# Editing a minibinder against a CheW-like domain

The binder covers a surface built mostly from strands, where hydrophobic side chains lie among charged residues and exposed backbone. It belongs to a CheW-like domain-containing protein from Planctomycetaceae.

Target sequence: MQNDRAIASPQKADFIQLVTFRVEDSWMGINIDHIQELNRHIEPTRVPAVDSYVSGVVHLRGEVVTLIDLRILLGYPQAESTESQKAIVVDLGDERIGMLVDHVDDVCTFSCDQIEDYPSHLHQSNYDYFESIINTDHKVISVLNIANVLSVSLTH

Starting binder, 64 residues: MSKIMKYLKKLLEKSGLSFQEIEKEALSYLEKNGATSEDYQAFFELFKANKKATLKALIEIFEQ

The two are predicted to dock like this:
């Protein structure tokens, strides 16, 4: 059945559409297929005794959604939050999280020919959160592996 | 334009539905009405274009 649905959705094989955003000075992207919402800054309700990258929880559309700080999850030096930060709510099946990012840039379409494997020399246990890169004339965009981000964030 | 595609275009125009709710309702409608693979393809093209436009509009608002 999955193969029949993939056949019924023919554009997946040729092009990819990403929301691009920044965490610190790093350009990142998320496939729009995984995005449920984009929100302005949301102040979370804090949850005690959780991992440092968990900012808290918010109530969205009648559901409780965990917010995480990608800076901390990815091991960047932490800076103070600003009201310019945005929340990207992502969904993979029945699991969802909100991710705080520094700036949301655009929705871009790329050819699948532009997708390259994430460089092996950057593979470390704490960077399994990226699946690929897109190399453009002006910047390198690291594509998040949403399954891995959800898996780490929801099991802790 | 077919009856199926007219319904699906109206569905995409509804306010207050999440992307997930729209997709679920559309897929149920397509199945119930014996939709062809061409109908599914046309829907997913419309659905993704609508999602891209919605997200771009939101990002543009955020920059103000």
């Amino acid at each position: 059945m999955q193969n029949d649905r993939a056949i019924a959705s023919p554009q997946k094989a040729d092009f990819i559409q990403l929301v691009t955003f920044r965490v610190e000075d790093s350009w990142m992207g998320i496939n729009i297929d995984h995005i449920q919402e984009l929100n302005r800054h949301i102040e979370p309700t804090r949850v005690p005794a959780v991992d440092s990258y968990v900012s808290g929880v918010v109530h969205l559309r009648g559901e409780v959604v965990t917010l995480i700080d990608l800076r901390i999850l990815l091991g960047y030096p932490q800076a103070e939050s600003t009201e310019s930060q945005k929340a990207i709510v992502v969904d993979l099946g029945d699991e969802r999280i909100g991710m705080l990012v520094d700036h949301v840039d655009d929705v871009c379409t790329f050819s699948c020919d532009q997708i390259e494997d994430y460089p092996s020399h950057l593979h470390q246990s704490n960077y399994d959160y990226f699946e690929s890169i897109i190399n453009t004339d002006h910047k390198v965009i690291s594509v998040l592996n949403i399954a891995n981000v959800l898996s780490v964030s929801l099991t802790h | 334009m077919s009856k199926i595609m007219k319904y699906l275009k109206k569905l995409l125009e509804k306010s207050g539905l999440s992307f997930q709710e729209i997709e679920k309702e559309a897929l149920s409608y397509l199945e119930k009405n014996g939709a062809t693979s061409e109908d599914y393809q046309a829907f997913f093209e419309l659905f993704k274009a609508n999602k891209k436009a919605t997200l771009k509009a939101l990002i543009e608002i955020f920059e103000q």

The binder's third helix lays Leu55, Ile59 and Phe62 around target Leu38, while its Lys48 and Lys56 pair with target Asp33 and Asp106. All structures and binding outcomes here come from computation, not measurement. Each candidate is made from, and compared with, the best design so far.

## K56A+I59K

Q: Could you say whether K56A+I59K is favourable for binding?

A: No, it is predicted to be very unfavourable. Binder Lys56 loses the charge that pairs with target Asp106, and a lysine replaces Ile59 beside target Leu38 and Val104. Burying that charge may be costly, but no reliable bound structure emerges to show it.

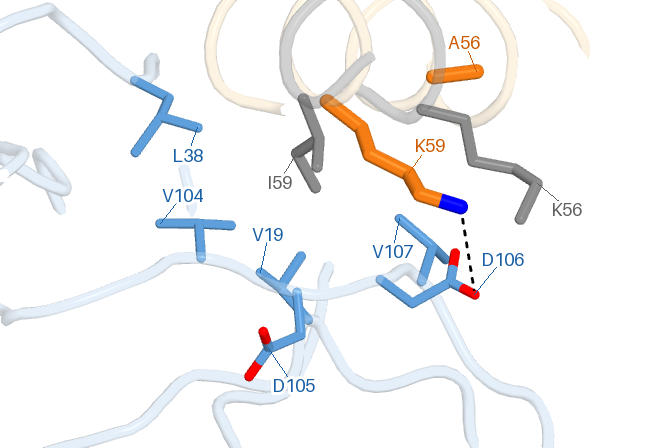
K56A+I59K near target Leu38, Val104 and Asp106, with old side chains gray, new ones orange and target residues blue. Throughout, dashed lines are the polar contacts of just the one model drawn; a bond that most other predictions lack is treated as absent in the text.

## S18P+K51R+K56A+F62E

Q: Is S18P+K51R+K56A+F62E a good idea or a bad one?

A: A bad one; predicted binding drops sharply. Beforehand, binder Ser18 grazes target Arg61, Lys51 hydrogen-bonds to the backbone of target Ile32 and Ile35, Lys56 pairs with target Asp106, and Phe62 covers target Leu38. The candidate cannot be placed confidently, and no single edit can be blamed.

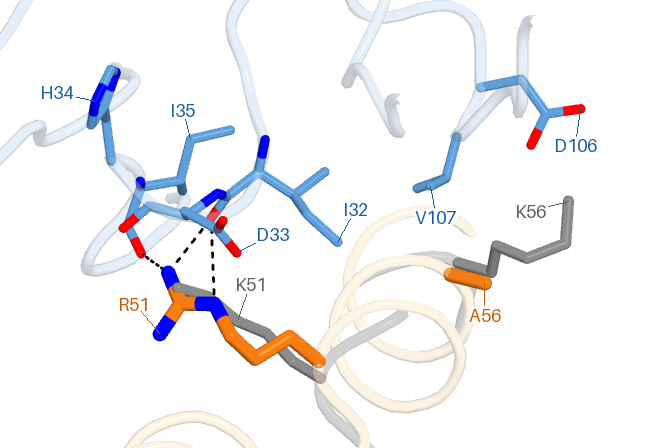
K51R+K56A near target Ile32, Ile35 and Asp106.

## Q41I+K52H+I59W

Q: What does Q41I+K52H+I59W do to affinity?

A: It greatly lowers predicted affinity. Binder Gln41 hardly meets the target, whereas Lys52 hydrogen-bonds to target Thr109. Tryptophan may be too bulky for Ile59's place against target Leu38, though the new contacts are uncertain.

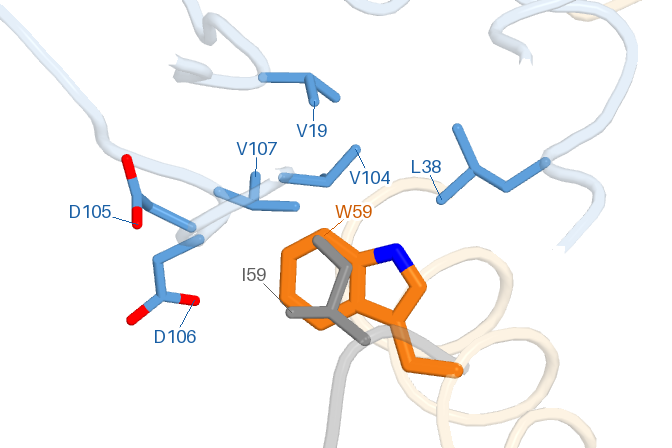
I59W near target Leu38, Val104 and Asp106.

## I59F

Q: Does I59F give a stronger binder, a weaker binder or no change?

A: A weaker binder, by prediction. The ring keeps isoleucine's partners and also reaches target Val19, Asp105 and Val107, while binder Lys52 loses its hydrogen bond to target Thr109. Shape seems to matter more here than the breadth of contact.

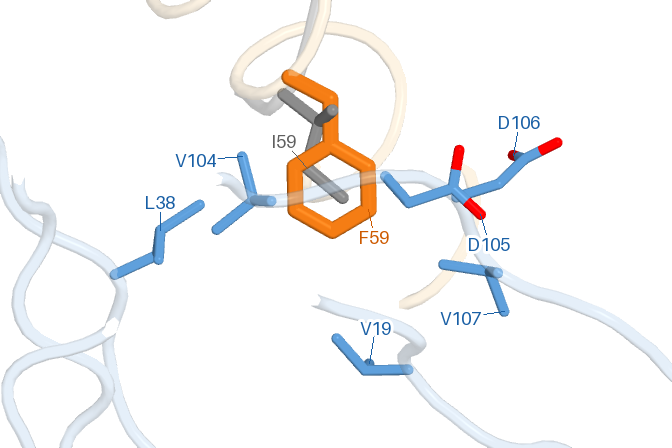
I59F among target Val19, Leu38, Val104 and Val107.

## F19Y+F44V+K56M

Q: How would F19Y+F44V+K56M change the interaction?

A: It is expected to weaken it greatly. Binder Phe19 originally rests on target Gln36, and Phe44 only brushes target Arg5. Methionine cannot reproduce Lys56's salt bridge to target Asp106, a possible cause, but the model settles on no dependable arrangement.

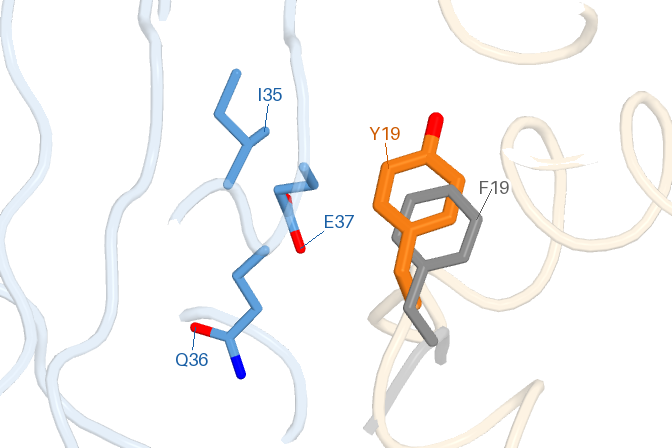
F19Y beside target Ile35, Gln36 and Glu37.

## Q20Y+Q41L+L55W+I59Y

Q: Would you call Q20Y+Q41L+L55W+I59Y favourable?

A: No, predicted binding is far poorer. The edits replace binder Gln20, which hydrogen-bonds to target Arg96, the peripheral Gln41, and Leu55 and Ile59, which both meet target Leu38. Large rings may crowd that patch, although the candidate's placement is unresolved.

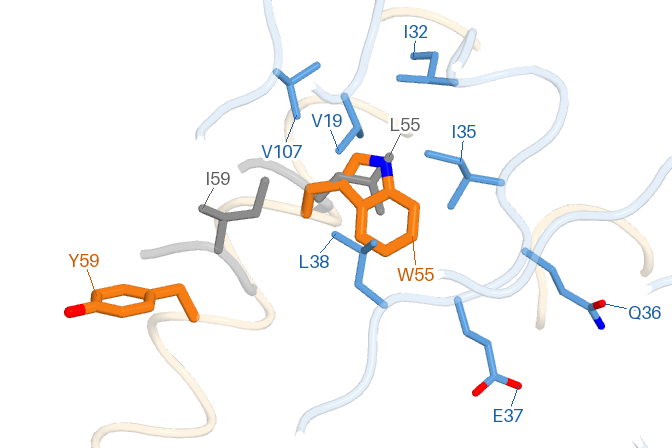
L55W+I59Y laid onto the earlier design's pose, near target Ile32, Ile35 and Leu38.

## Q20H+L55K

Q: Q20H+L55K: good or bad for binding?

A: Bad; computed affinity falls steeply, and no convincing complex forms. Histidine replaces the binder's partner for target Arg96, and lysine replaces a leucine nestled against target Ile32, Ile35 and Leu38. Those hydrophobic neighbours probably compensate poorly for stripping water from a charge. The starting binder remains the best design so far.

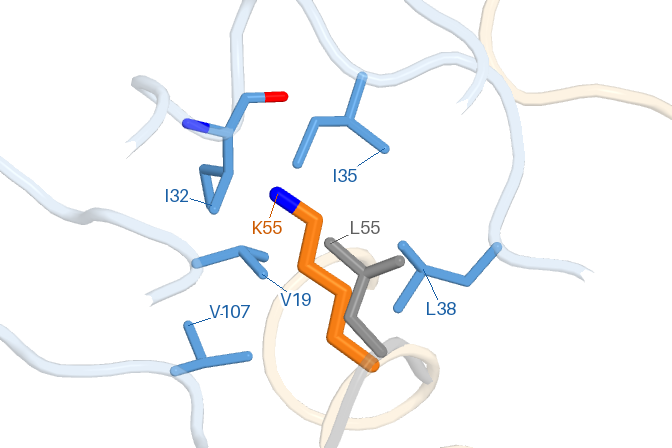
L55K laid onto the earlier design's pose, near target Ile32, Ile35 and Leu38.

## Q20R+K52V

Q: What happens to affinity with Q20R+K52V?

A: Predicted affinity rises, and both edits are carried forward. Where binder Gln20 hydrogen-bonds to target Arg96, Arg20 forms a salt bridge with target Asp91 and bonds to the backbone of target Gly93, while its own backbone engages target Gln36. Binder Val52 keeps lysine's contact with target Val107 but loses the bond to Thr109. The gains apparently outweigh both that loss and the like charge of nearby target Arg96, though neither edit is tested alone.

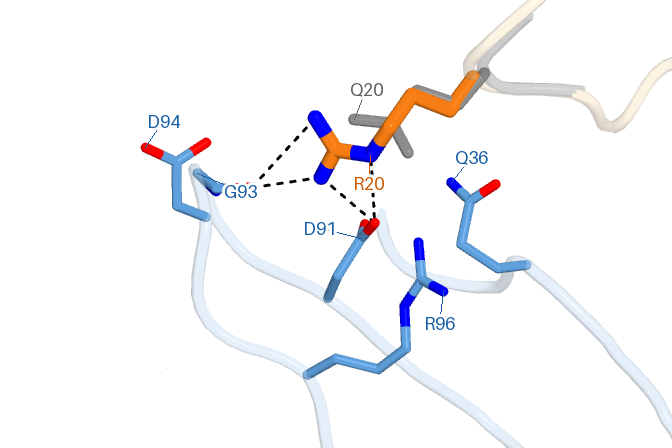
Q20R near target Gln36, Asp91, Gly93 and Arg96.

## I61E

Q: Where does I61E belong: stronger, weaker or unchanged?

A: Stronger in the prediction, so it is kept. Either residue hydrogen-bonds to target Arg40 through its backbone, and binder Ser18 now leans on target Arg61. Glutamate may suit the positive charge of Arg40, but no salt bridge appears, so the contacts leave the gain largely unexplained.

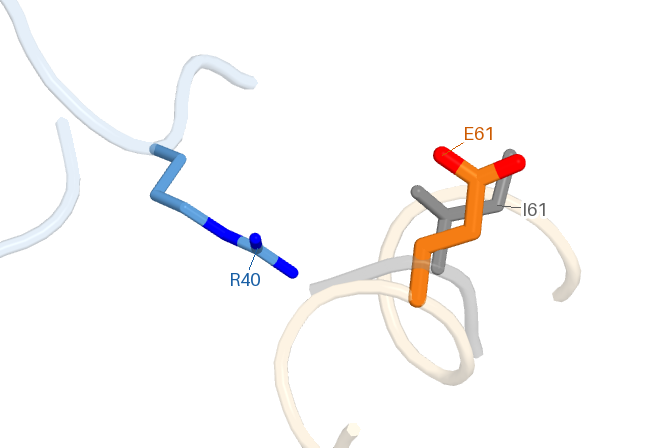
I61E beside target Arg40.

## K56F+I59V

Q: How would K56F+I59V affect the interaction?

A: It would weaken the modelled interaction, and is set aside. Binder Phe56 still touches target Val107 but gives up lysine's hydrogen bond to that residue's backbone and the salt bridge to target Asp106. The shorter Val59 no longer reaches target Leu38 or Val104. Either loss could matter.

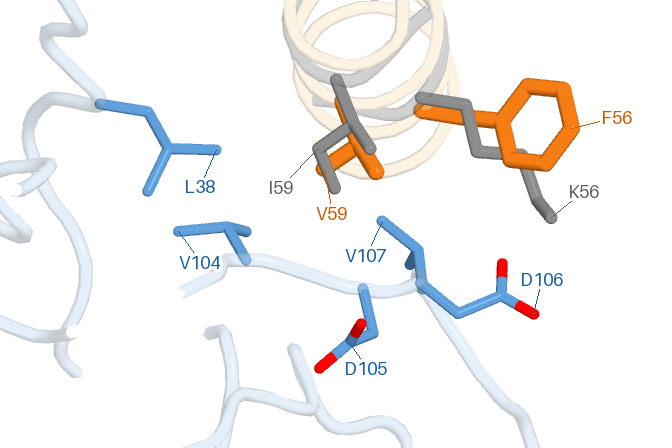
K56F+I59V near target Leu38, Val104, Asp106 and Val107.

## L17Q+S18G+F62L+E63N

Q: Is L17Q+S18G+F62L+E63N a favourable change?

A: Yes, it is predicted to be, and all four edits are kept. Binder positions 17 and 18, previously touching only target Arg61, now engage a strand: Gln17 hydrogen-bonds to the backbone of target Leu38, and Gly18 pairs backbone to backbone with target Gln36. Glycine's flexibility may permit this fit. Binder Glu21 also gains a salt bridge to target Arg96, though it nears the like charge of target Glu63.

At the binder's far end, Leu62 keeps target Arg40 and Lys86 but lets go of Leu38 and Asn39. Binder Asn63 bonds to the backbone of target Val104, a residue the glutamate only skims. The credit cannot be divided.

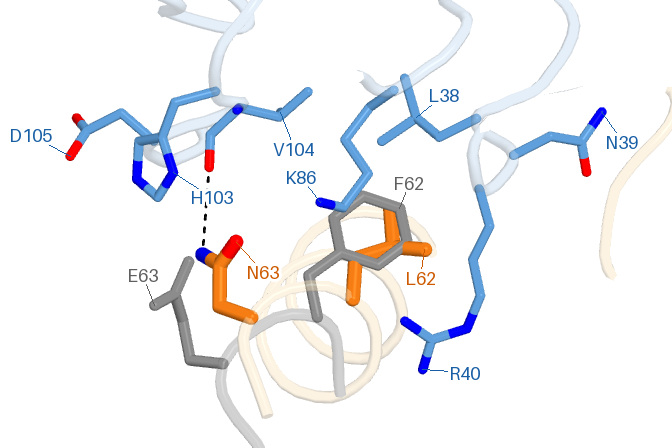
F62L+E63N near target Leu38, Arg40, Lys86 and Val104.

## L11Y+A26G+L58V

Q: Is L11Y+A26G+L58V a good or bad idea for binding?

A: A good idea; predicted affinity rises, and all three edits stay. Binder positions 11 and 26 make no lasting target contact before or after. Val58 meets target Leu38, which the leucine does not steadily do, and binder Leu62 now reaches target Leu38 and Asn39. Closer packing may explain the gain, but indirect effects of the other edits remain possible.

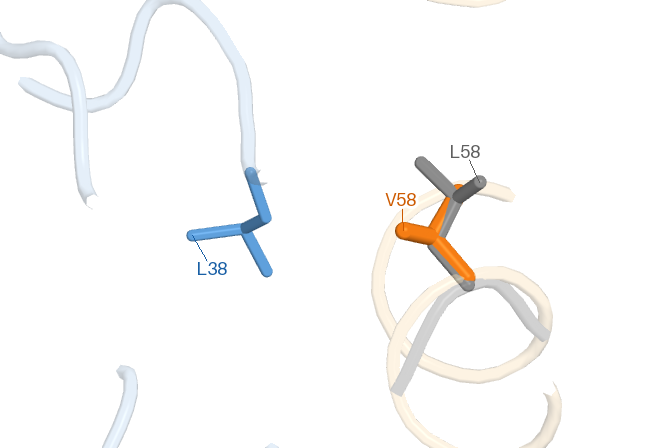
L58V beside target Leu38.

## V58L+I59K+N63E

Q: What does V58L+I59K+N63E do to affinity?

A: It lowers predicted affinity and is dropped. Binder Lys59 gains a salt bridge to target Asp106, but positions 58 and 59 both leave target Leu38. Binder Glu63 bonds to target His103 in place of the Val104 backbone. The new polar contacts seem not to repay the lost hydrophobic ones.

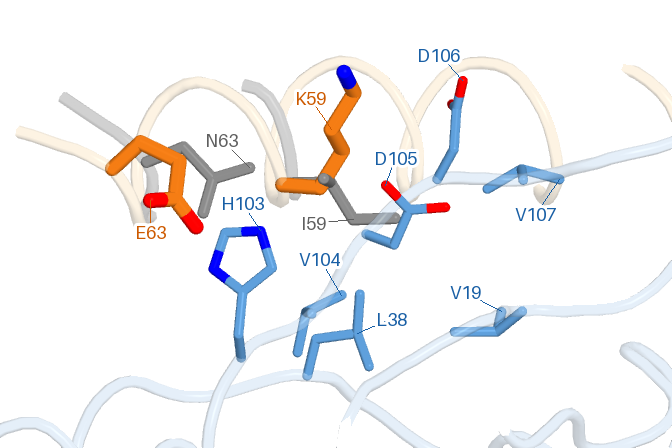
I59K+N63E near target Leu38, His103, Val104 and Asp106.

## Q17E+L55Y

Q: Is the binder stronger, weaker or unchanged with Q17E+L55Y?

A: Much weaker, as computed, so neither edit stays. Binder Glu17 trades the bond to target Leu38's backbone for a salt bridge with target Arg61. Tyr55 loses leucine's contact with target Val107 and bonds to the backbone of target Ile35 and Gln36, while binder Gly18 and Phe19 lose their backbone bonds to Gln36. Disrupting that pairing is a plausible cause.

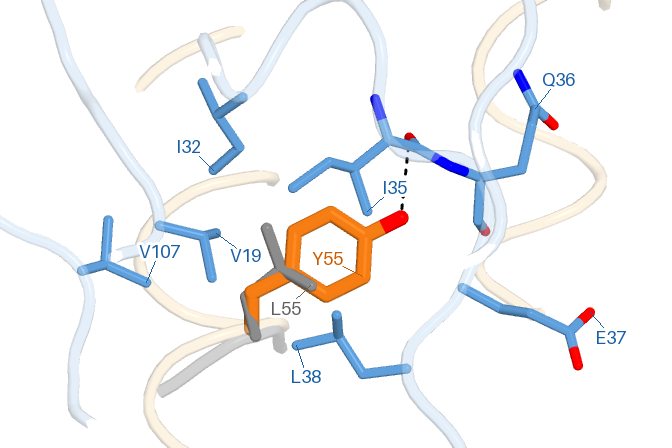
L55Y near target Ile32, Ile35, Gln36 and Leu38.

## G18N+E61I+L62F

Q: How would G18N+E61I+L62F alter the interaction?

A: It is predicted to weaken it severely, and is discarded. Binder positions 18 and 19 lose their backbone pairing with target Gln36, and Ile61 only grazes target Arg40, where Glu61 makes a backbone hydrogen bond. Binder Phe62 keeps leucine's partners, which suggests that the other two edits matter more.

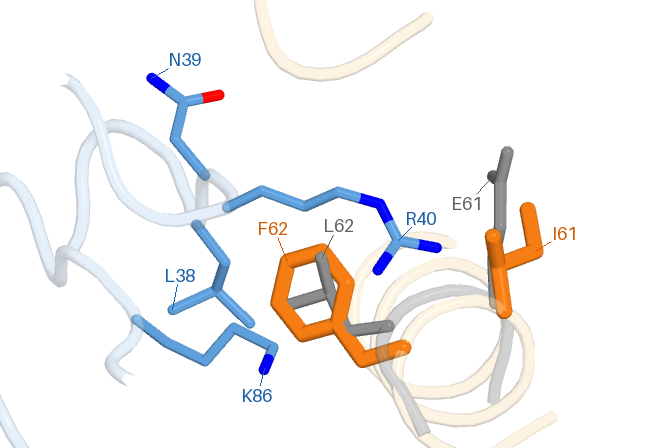
E61I+L62F near target Leu38, Asn39, Arg40 and Lys86.

## E21Y+I59L+L62N

Q: Could you say whether E21Y+I59L+L62N helps binding?

A: No, it is predicted to be unfavourable, and is not kept. Binder Tyr21 loses glutamate's links to target Gln36 and Arg96. Asn62 retains target Arg40 but not Leu38, Asn39 or Lys86. Binder Leu59 meets the same residues as isoleucine, so the losses elsewhere are the likelier cause.

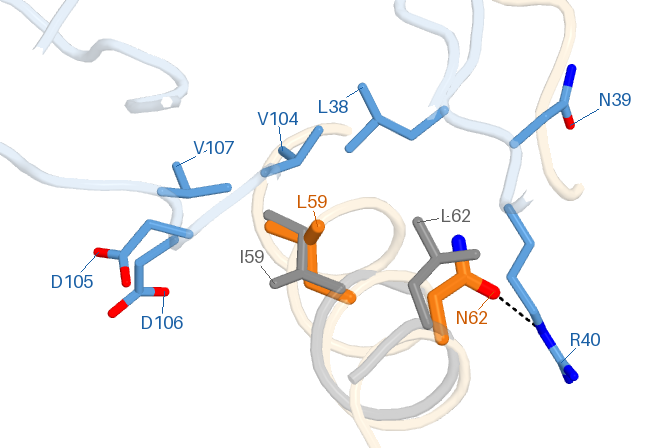
I59L+L62N near target Leu38, Arg40, Val104 and Asp106.

## What the target wants from a binder

The best design overall carries L11Y+L17Q+S18G+Q20R+A26G+K52V+L58V+I61E+F62L+E63N. It is predicted to bind far better than the start, with a confidently modelled interface.

Final sequence: MSKIMKYLKKYLEKSGQGFREIEKEGLSYLEKNGATSEDYQAFFELFKANKVATLKAVIEELNQ

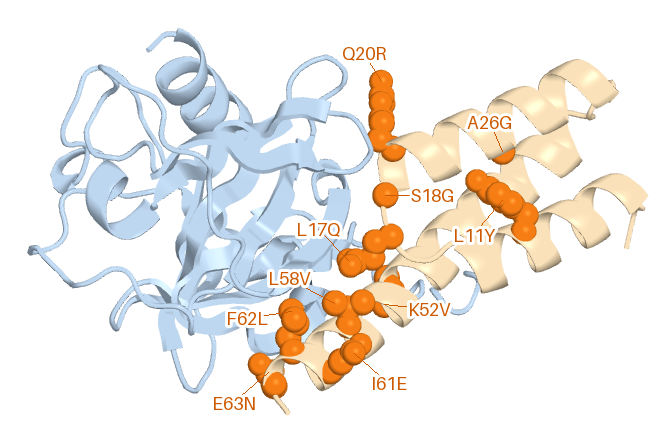
The final complex, with the target pale blue, the binder pale orange and side chains that differ from the start as orange spheres.

The predictions favour aliphatic side chains around target Leu38: binder Leu55, Val58, Ile59 and Leu62. Beside them, the favoured design keeps Lys48 and Lys56 opposite target Asp33 and Asp106, Val52 against target Val107, and Lys51 and Asn63 bonded to exposed target backbone. Glutamate is preferred to isoleucine at binder position 61, near target Arg40.

They also favour backbone pairing between binder Gly18 and Phe19 and target Gln36, flanked by a polar binder Gln17, with Arg20 against target Asp91 and Glu21 paired with target Arg96.

Candidates fare worse in the predictions when they put lysine or an aromatic ring at binder position 55 or 59, replace Lys56, make position 62 polar, or break the pairing with target Gln36. Only I59F and I61E are tested alone, so the other preferences are inferred from combined edits.